# Editing a minibinder against a fungal glycine cleavage system H protein

The target was the glycine cleavage system H protein from a fungus of uncertain classification (Fungi incertae sedis). The site lay on its strands and adjoining loops, where small hydrophobic side chains sit among charged ones.

Target sequence: MSLSAFSARLFPTMRSQAVARFAAPATTSSFARYYATKKFTKEHEWVEIENGVATVGITDHAQEALGEIVYVEASQLKDIELGDTIGSVESVKAASDIYAPLSGKVIEVNSTLADEPQLVNSSPEADGWLCKIQLSNEDEVKDLLSKETYEKFLEEGH

Starting minibinder, 92 residues: PPPPYAYEIDEDDPRFRELLKATIYARHGYKKLKKLISLEEAYNILRRELKKNFNLSKSHIEKIIDWLKYYEEKGEEPTFEDSEYLAAELAQ

Co-folded model of the target and the binder:
Amino acid sequence: MSLSAFSARLFPTMRSQAVARFAAPATTSSFARYYATKKFTKEHEWVEIENGVATVGITDHAQEALGEIVYVEASQLKDIELGDTIGSVESVKAASDIYAPLSGKVIEVNSTLADEPQLVNSSPEADGWLCKIQLSNEDEVKDLLSKETYEKFLEEGH
Amino acid sequence: PPPPYAYEIDEDDPRFRELLKATIYARHGYKKLKKLISLEEAYNILRRELKKNFNLSKSHIEKIIDWLKYYEEKGEEPTFEDSEYLAAELAQ
């Protein structure tokens, strides 16, 4: 088997699939956005849950109200209960605690925020996530706000 | 009621923002360093790091160090509000 025949056998679908896979970022983004719907708290945290693990951050509303964030206190990797303080942020305007939206165990923190706290301002609901919680009580998810309910909450001046 | 600060704070003033960042940096850096090394070594490291990372005069750096010494001698931790107050004072 020649090198060109070998390469064609291994990658003919890869070229077609690579084009489809390369184009898939837009499809993947649309699918991920549709599939991974955020939930919210009245304390202005957002939550995305996948496989029993919640990714947690602050909302775009919260980062606008805080202004330029200059320090993020990362959570410790430990067991927590709903409503526990799991971190804090300091901005040019204020310091604010971050509260656990769900009970579980903090299994990961966003280490980028130690060096780049402003990522919470530029990408609050994506790359600026704060921590990941392995859930211990999935029933608590029922009490989280939908996006629509959270937006109504914001309109009431909260 | 008006805030307790003696100084007008313009949160958008670049001088105030730089000084606030420096006081926050110093406060958290000091808390970590004093667990690892002597206080004098911690102050010397902070002087170098403040000079390296911020656009500060030598006078401002020493005021930040003296501020940390004050709270250390009282056995207290400075707060975010204490950082704001110092930054506003130095921005004058």

Nothing here was measured: the structures and all effects on binding are a prediction model's presumably reasonable guesses.

At the start, the binder's first helix supplied most of the interface. Its Arg17 and Lys21 formed salt bridges with target Glu68, while its Leu20 and Ile24 covered target Val92 and Val70, respectively. Binder Arg27 and His28 made polar contacts with target Glu90, and binder Phe80, on the fourth helix, rested beside them.

## Trial 1: F16I/F80M

With F16I/F80M, the design was far less likely to bind, by the model. In the first helix, binder Phe16 had only grazed target Val92, whereas Phe80 had lain against target Glu90, Lys93, Ala94 and Ala95. The variant could not be placed reliably. Loss of the ring at 80 is a plausible cause, although the two edits were not separated.

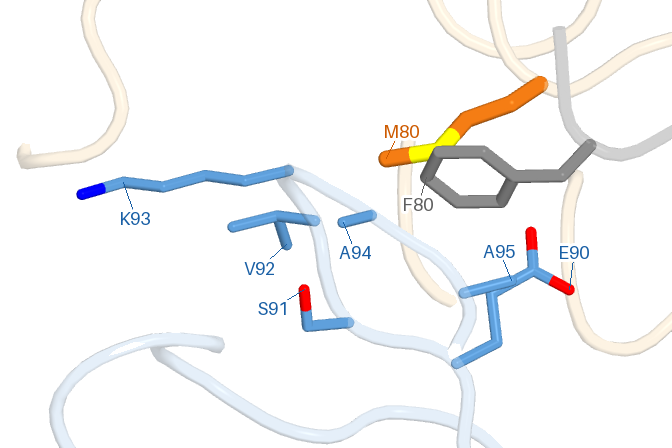
F80M, with the old side chain gray, the new one orange and target residues Glu90 through Ala95 blue. The close-ups each come from a single predicted structure, whose polar contacts are dashed; the text follows the consensus of the predictions, so the two can differ.

## Trial 2: H28M

H28M made binding much less likely in the model. Binder His28 had leaned on target Tyr71 and hydrogen-bonded to target Glu90. Methionine offers hydrophobic surface but cannot replace that bond, which may explain why no dependable complex emerged.

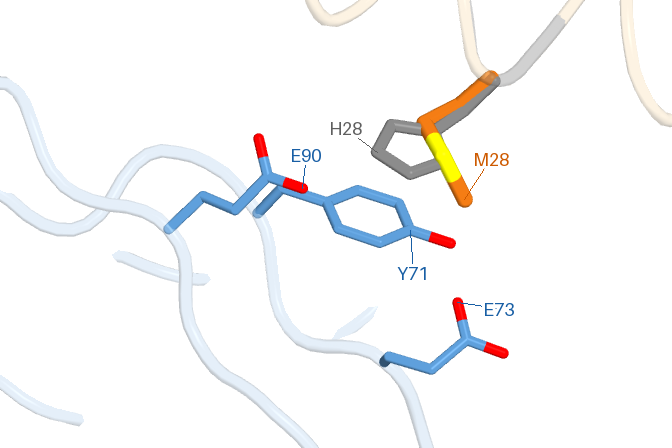
H28M overlaid on the earlier design's pose, near target Tyr71, Glu73 and Glu90.

## Trial 3: E11Y

The model judged E11Y more likely to bind, and it became the best design so far. This binder loop position touched target Lys93 both before and after, so the contacts alone do not explain the gain. Perhaps the tyrosine ring made a broader surface for the lysine's hydrocarbon stem.

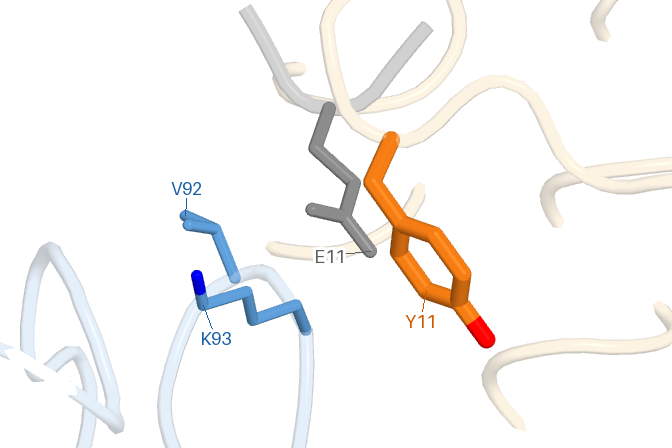
E11Y beside target Val92 and Lys93.

## Trial 4: L20W/I24S

L20W/I24S sharply lowered the predicted likelihood of binding. Binder Leu20 had met target Val92, and binder Ile24 had met target Val70 and Glu90, but the variant's position was uncertain. Tryptophan may have crowded one hydrophobic contact, serine may have left the other unfilled, or both.

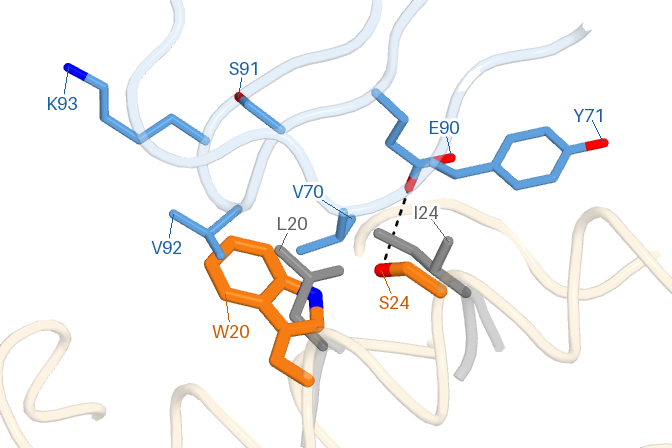
L20W/I24S with target Val70, Tyr71, Glu90 and Val92.

## Trial 5: Y11A/R27D

After Y11A/R27D, modelled binding was far less likely, and no convincing arrangement remained. Alanine removed the ring that had touched target Lys93. Aspartate replaced the arginine paired with target Glu90, probably turning attraction into repulsion, though either edit could have contributed.

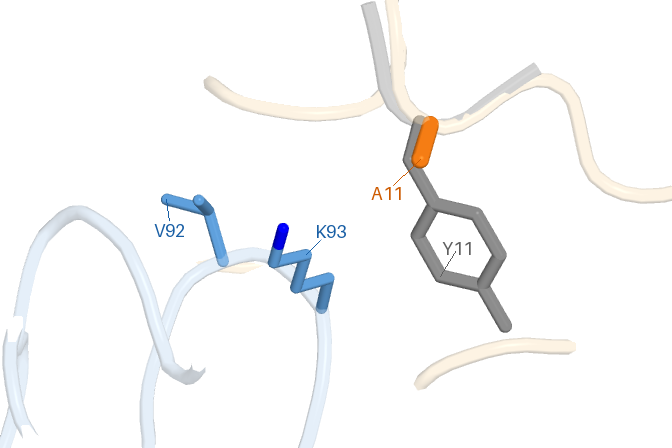
Y11A superimposed on the earlier design's pose, with target Val92 and Lys93.

## Trial 6: R17L

R17L left the design less likely to bind, by the model. In the best design so far, binder Arg17 rested against target Val92, which leucine scarcely reached. Binder Tyr11 also lost its contact with target Lys93, suggesting that the longer arginine helped seat this end of the interface.

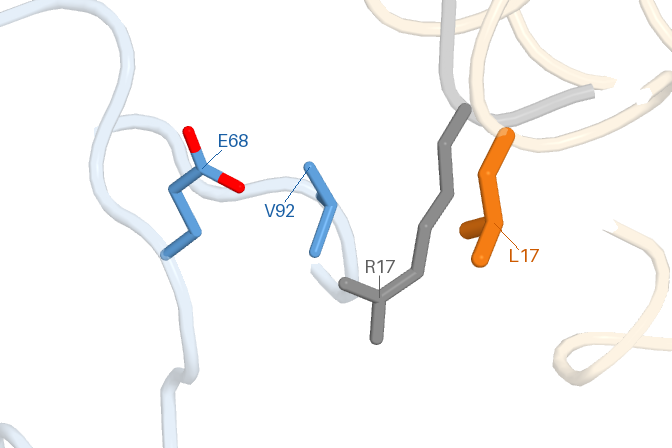
R17L near target Glu68 and Val92.

## Trial 7: Y11D/H28L

The pair Y11D/H28L was predicted to be much less likely to bind and had no trustworthy placement. Aspartate removed the ring beside target Lys93, and leucine could not reproduce the histidine's hydrogen bond to target Glu90. The result echoed H28M, but did not isolate binder position 28.

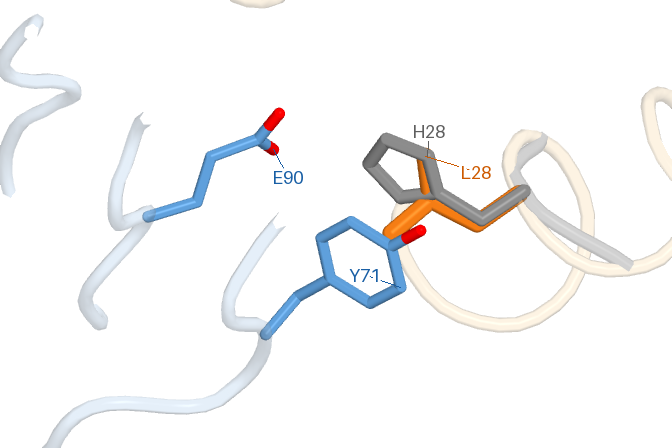
H28L laid over the earlier design's pose, beside target Tyr71 and Glu90.

## Trial 8: H28F

Binding became far less likely with H28F, according to the model. Binder His28 had contacted target Tyr71 and Glu90, whereas the variant could not be positioned with confidence. Phenylalanine is larger and lacks histidine's hydrogen-bonding nitrogens, so an aromatic ring alone was apparently insufficient.

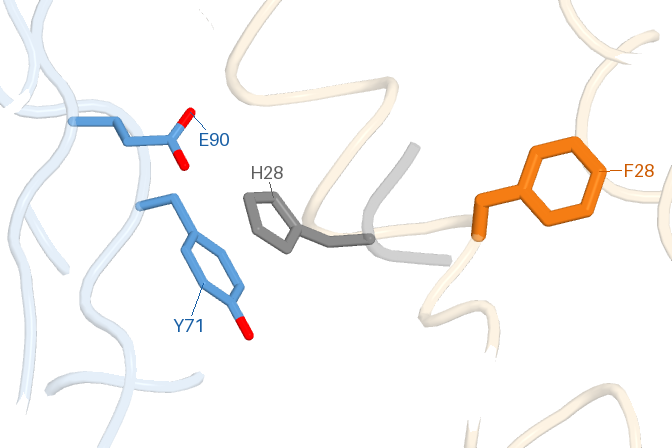
H28F on the earlier design's pose, with target Tyr71 and Glu90.

## Trial 9: K63R/F80Y

K63R/F80Y raised the modelled likelihood of binding, and both edits were carried forward. Binder position 63, in the third helix, had no persistent target contact with either side chain. Binder Tyr80 no longer packed against target Lys93, but stayed against Glu90, Ala94 and Ala95 and added hydrogen bonds to the target backbone at Ser91 and Ala94. Its hydroxyl offers a reasonable explanation, although F80Y was not tried alone.

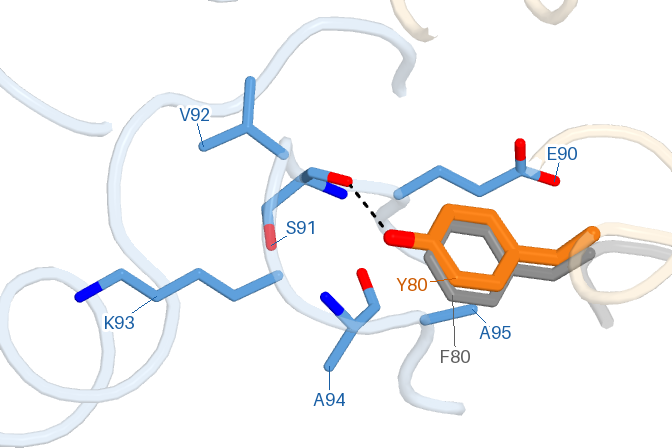
F80Y alongside target residues Glu90 through Ala95.

## Trial 10: Y25L

By the model, Y25L was more likely to bind, and it was kept. Binder Tyr25, in the first helix, had made no lasting target contact, but leucine nestled among target Phe11, Pro12, Met14 and Val70. The binder shifted, bringing its Leu33 against target Phe6 and Leu10 and its Leu36 against target Phe6. The smaller, nonpolar side chain seemingly let the target's hydrophobic N-terminal segment settle onto the binder.

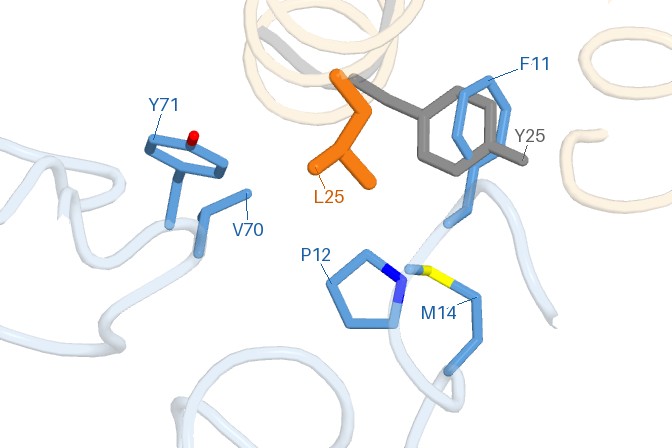
Y25L, with the old binder overlaid on the new pose, among target Phe11, Pro12, Met14, Val70 and Tyr71.

## Trial 11: H28I

H28I greatly reduced the predicted chance of binding. Isoleucine still touched target Tyr71 but lost both the packing and the hydrogen bond with target Glu90, and binder Leu33 parted from target Leu10. This suggests that contact with the tyrosine was not enough without a polar link to the glutamate.

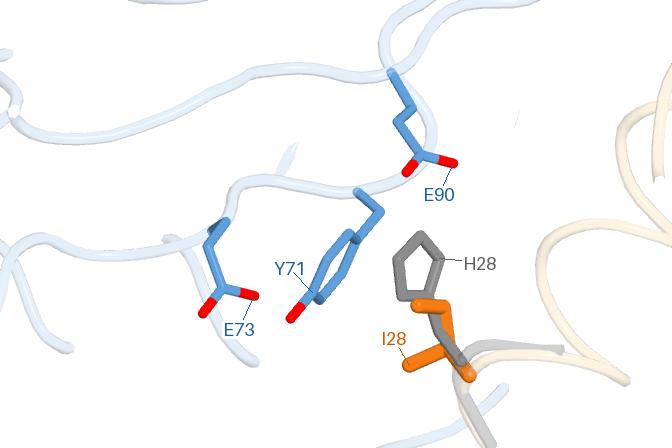
H28I with target Tyr71, Glu73 and Glu90.

## Trial 12: Y11E/H28F

The model rated Y11E/H28F far less likely to bind and gave no reliable complex. The edits restored the starting glutamate near target Lys93 and removed the histidine bonded to target Glu90. Earlier single edits had favored tyrosine and histidine over these replacements, and the added hydrophobic contacts evidently did not compensate.

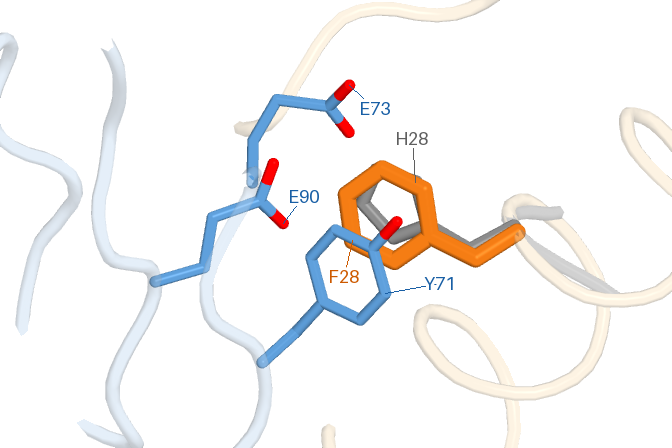
H28F mapped onto the earlier design's pose, near target Tyr71, Glu73 and Glu90.

## Trial 13: L50V/N53D

L50V/N53D was about as likely to bind as the best design so far, by the model, and was not kept. Both second-helix residues had touched target Phe11; afterwards, valine had no steady partner and aspartate met target Phe6. As the binder moved, its Leu25 lost target Phe11 and Met14 and its Leu33 lost target Phe6, while its Tyr80 gained a hydrogen bond to the backbone of target Lys93. The N-terminal contacts thus appeared to tolerate some rearrangement.

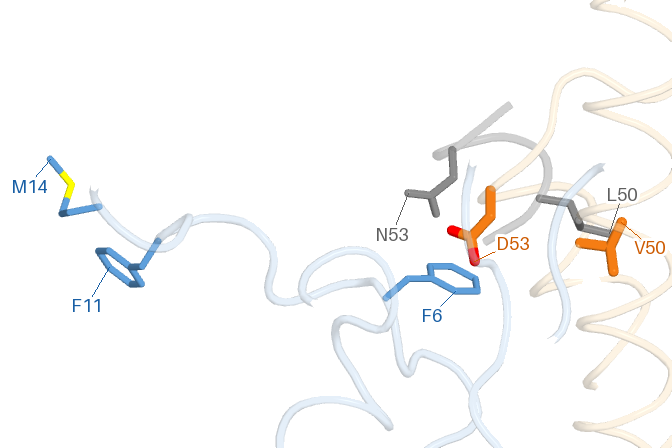
L50V/N53D beside target Phe6, Phe11 and Met14.

## Trial 14: L20I/Y80H

L20I/Y80H made predicted binding more likely and gave the new best design so far. Binder Ile20 retained leucine's contact with target Val92. Binder His80 packed against target Glu90, Lys93 and Ala94, hydrogen-bonding to Glu90 and to the backbone of Val92, Lys93 and Ala94. It gave up tyrosine's contacts with target Ser91 and Ala95. A compact ring that can donate and accept hydrogen bonds may suit this loop, though the gain belongs to the pair of edits.

Elsewhere, binder Tyr11 gained target Val92, binder Leu25 gained target Tyr71, and binder Arg17 exchanged target Val92 for a salt bridge with Glu68. Packing was lost between binder His28 and target Glu90, and between binder Leu33 and target Phe6.

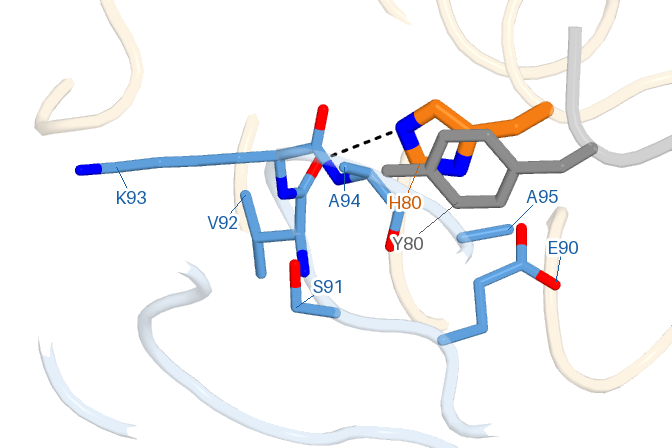
Y80H next to target residues Glu90 through Ala95.

## Trial 15: L25F/R27H

With L25F/R27H, the modelled chance of binding fell steeply. Binder Leu25 had occupied the hydrophobic cluster around target Phe11 and Val70, and binder Arg27 had paired with target Glu90. Neither replacement held a target contact. The binder shifted, separating its Lys32, Leu33 and Leu46 from target Tyr71, Leu10 and Phe11, respectively. Phenylalanine may have been too bulky, like the original tyrosine, while histidine is shorter than arginine and usually uncharged.

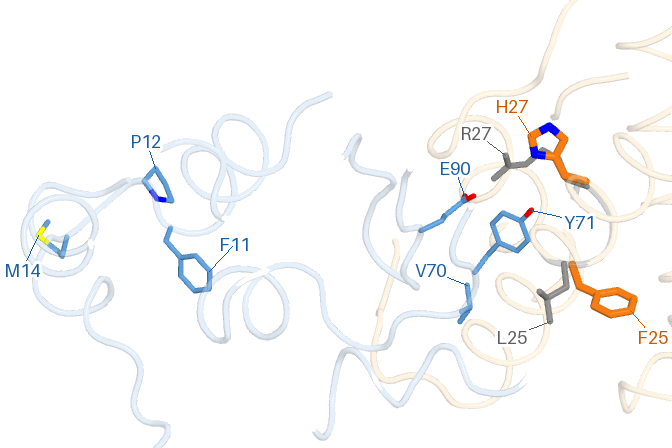
L25F/R27H with target Phe11, Pro12, Met14, Val70, Tyr71 and Glu90.

## Trial 16: R27K

R27K left the predicted likelihood of binding essentially unchanged, and arginine stayed. Lysine preserved the salt bridge to target Glu90, implying that a positive charge on a long side chain mattered more than arginine's particular shape.

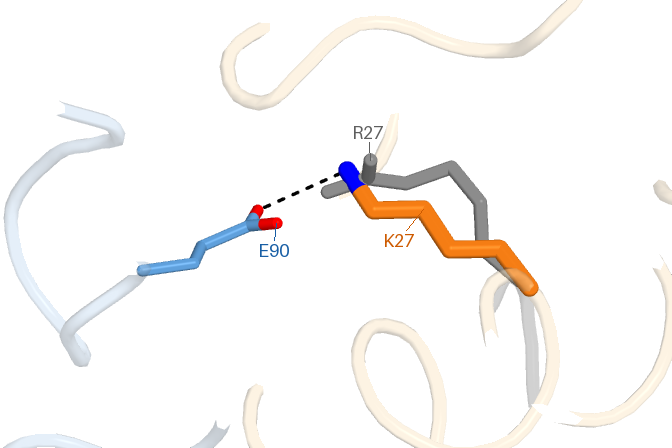
R27K opposite target Glu90.

## Trial 17: I24N/L46M

The I24N/L46M variant was far less likely to bind, by the model, which could not settle on its placement. Binder Ile24 had lain against target Val70 and Glu90, and Leu46, in the binder's second helix, against target Phe11. A polar amide in the hydrophobic contact at 24 is the likelier cause, but an effect of methionine cannot be excluded.

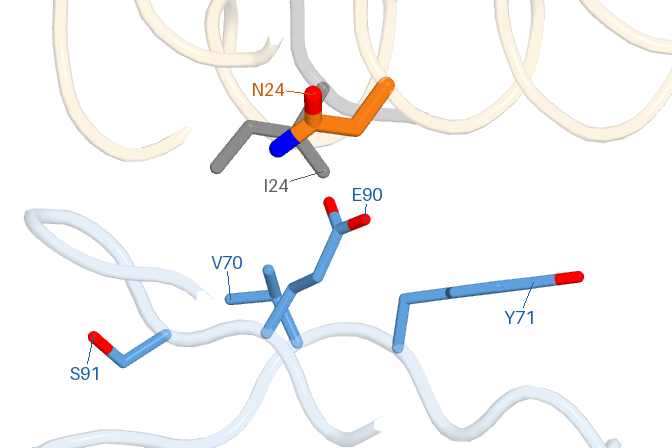
I24N near target Val70, Tyr71, Glu90 and Ser91.

## Trial 18: I24T

I24T made binding much less likely in the prediction. Threonine kept contact with target Val70 but lost Glu90. The binder moved, its Lys21 leaving target Val92 and its Leu25 leaving target Met14 and Val70. New packing of binder Arg17, His28 and His80 against target Val92, Glu90 and Ala95, respectively, did not make up the loss. Threonine branches like isoleucine, so size and hydrophobicity were probably what this position needed.

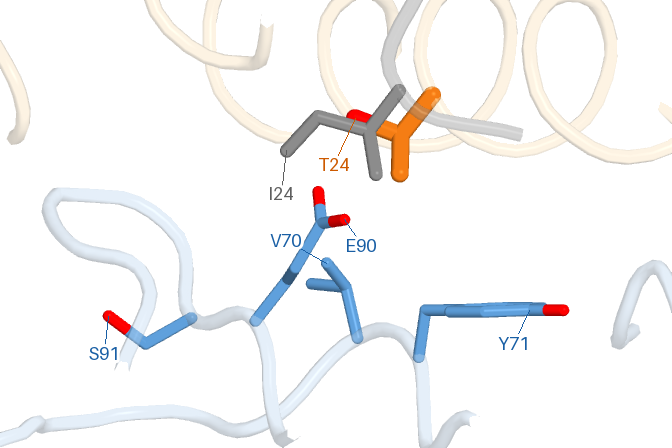
I24T with target Val70, Tyr71, Glu90 and Ser91.

## The resulting design

The overall best design came from trial 14 and carried E11Y/L20I/Y25L/K63R/F80H relative to the start. By the model, it was far more likely to bind than the starting design, and its interface was predicted with confidence.

Final sequence: PPPPYAYEIDYDDPRFRELIKATILARHGYKKLKKLISLEEAYNILRRELKKNFNLSKSHIERIIDWLKYYEEKGEEPTHEDSEYLAAELAQ

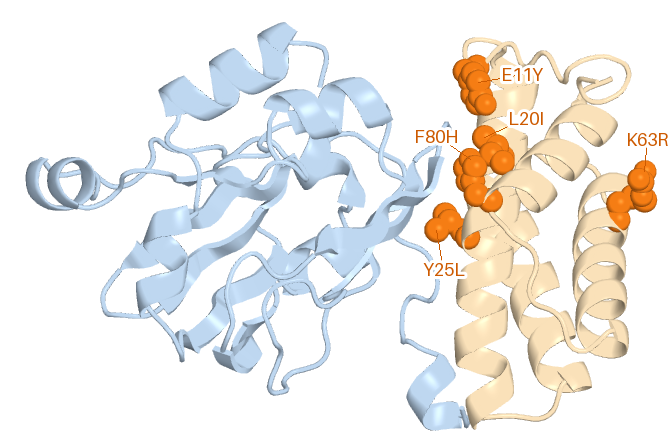
The whole final complex, with the target pale blue, the binder pale orange and side chains that differ from the start as orange spheres.

## What this target wants from a binder

The predictions favor a helix that combines aliphatic packing with polar partners for target Glu90. On the binder, that means isoleucine at 24 against target Val70, isoleucine or leucine at 20 against target Val92, and leucine at 25 between target Val70 and the N-terminal segment. Target Glu90 is best served by arginine or lysine at binder position 27 and histidine at 28.

At binder position 80, the favored designs carry a ring that hydrogen-bonds to the target backbone, with histidine in the best of them. Around the edge, they place binder Tyr11 against target Lys93, and binder Arg17 and Lys21 opposite target Glu68. The second helix adds contacts with target Phe11, with some latitude at binder positions 50 and 53.

The predictions argue against nonpolar replacements for binder His28, small or polar residues at 24, and leucine at 17. Less certainly, because the evidence came from paired edits, they also disfavor losing the positive charge at 27, tryptophan at 20, phenylalanine at 25 and methionine at 80.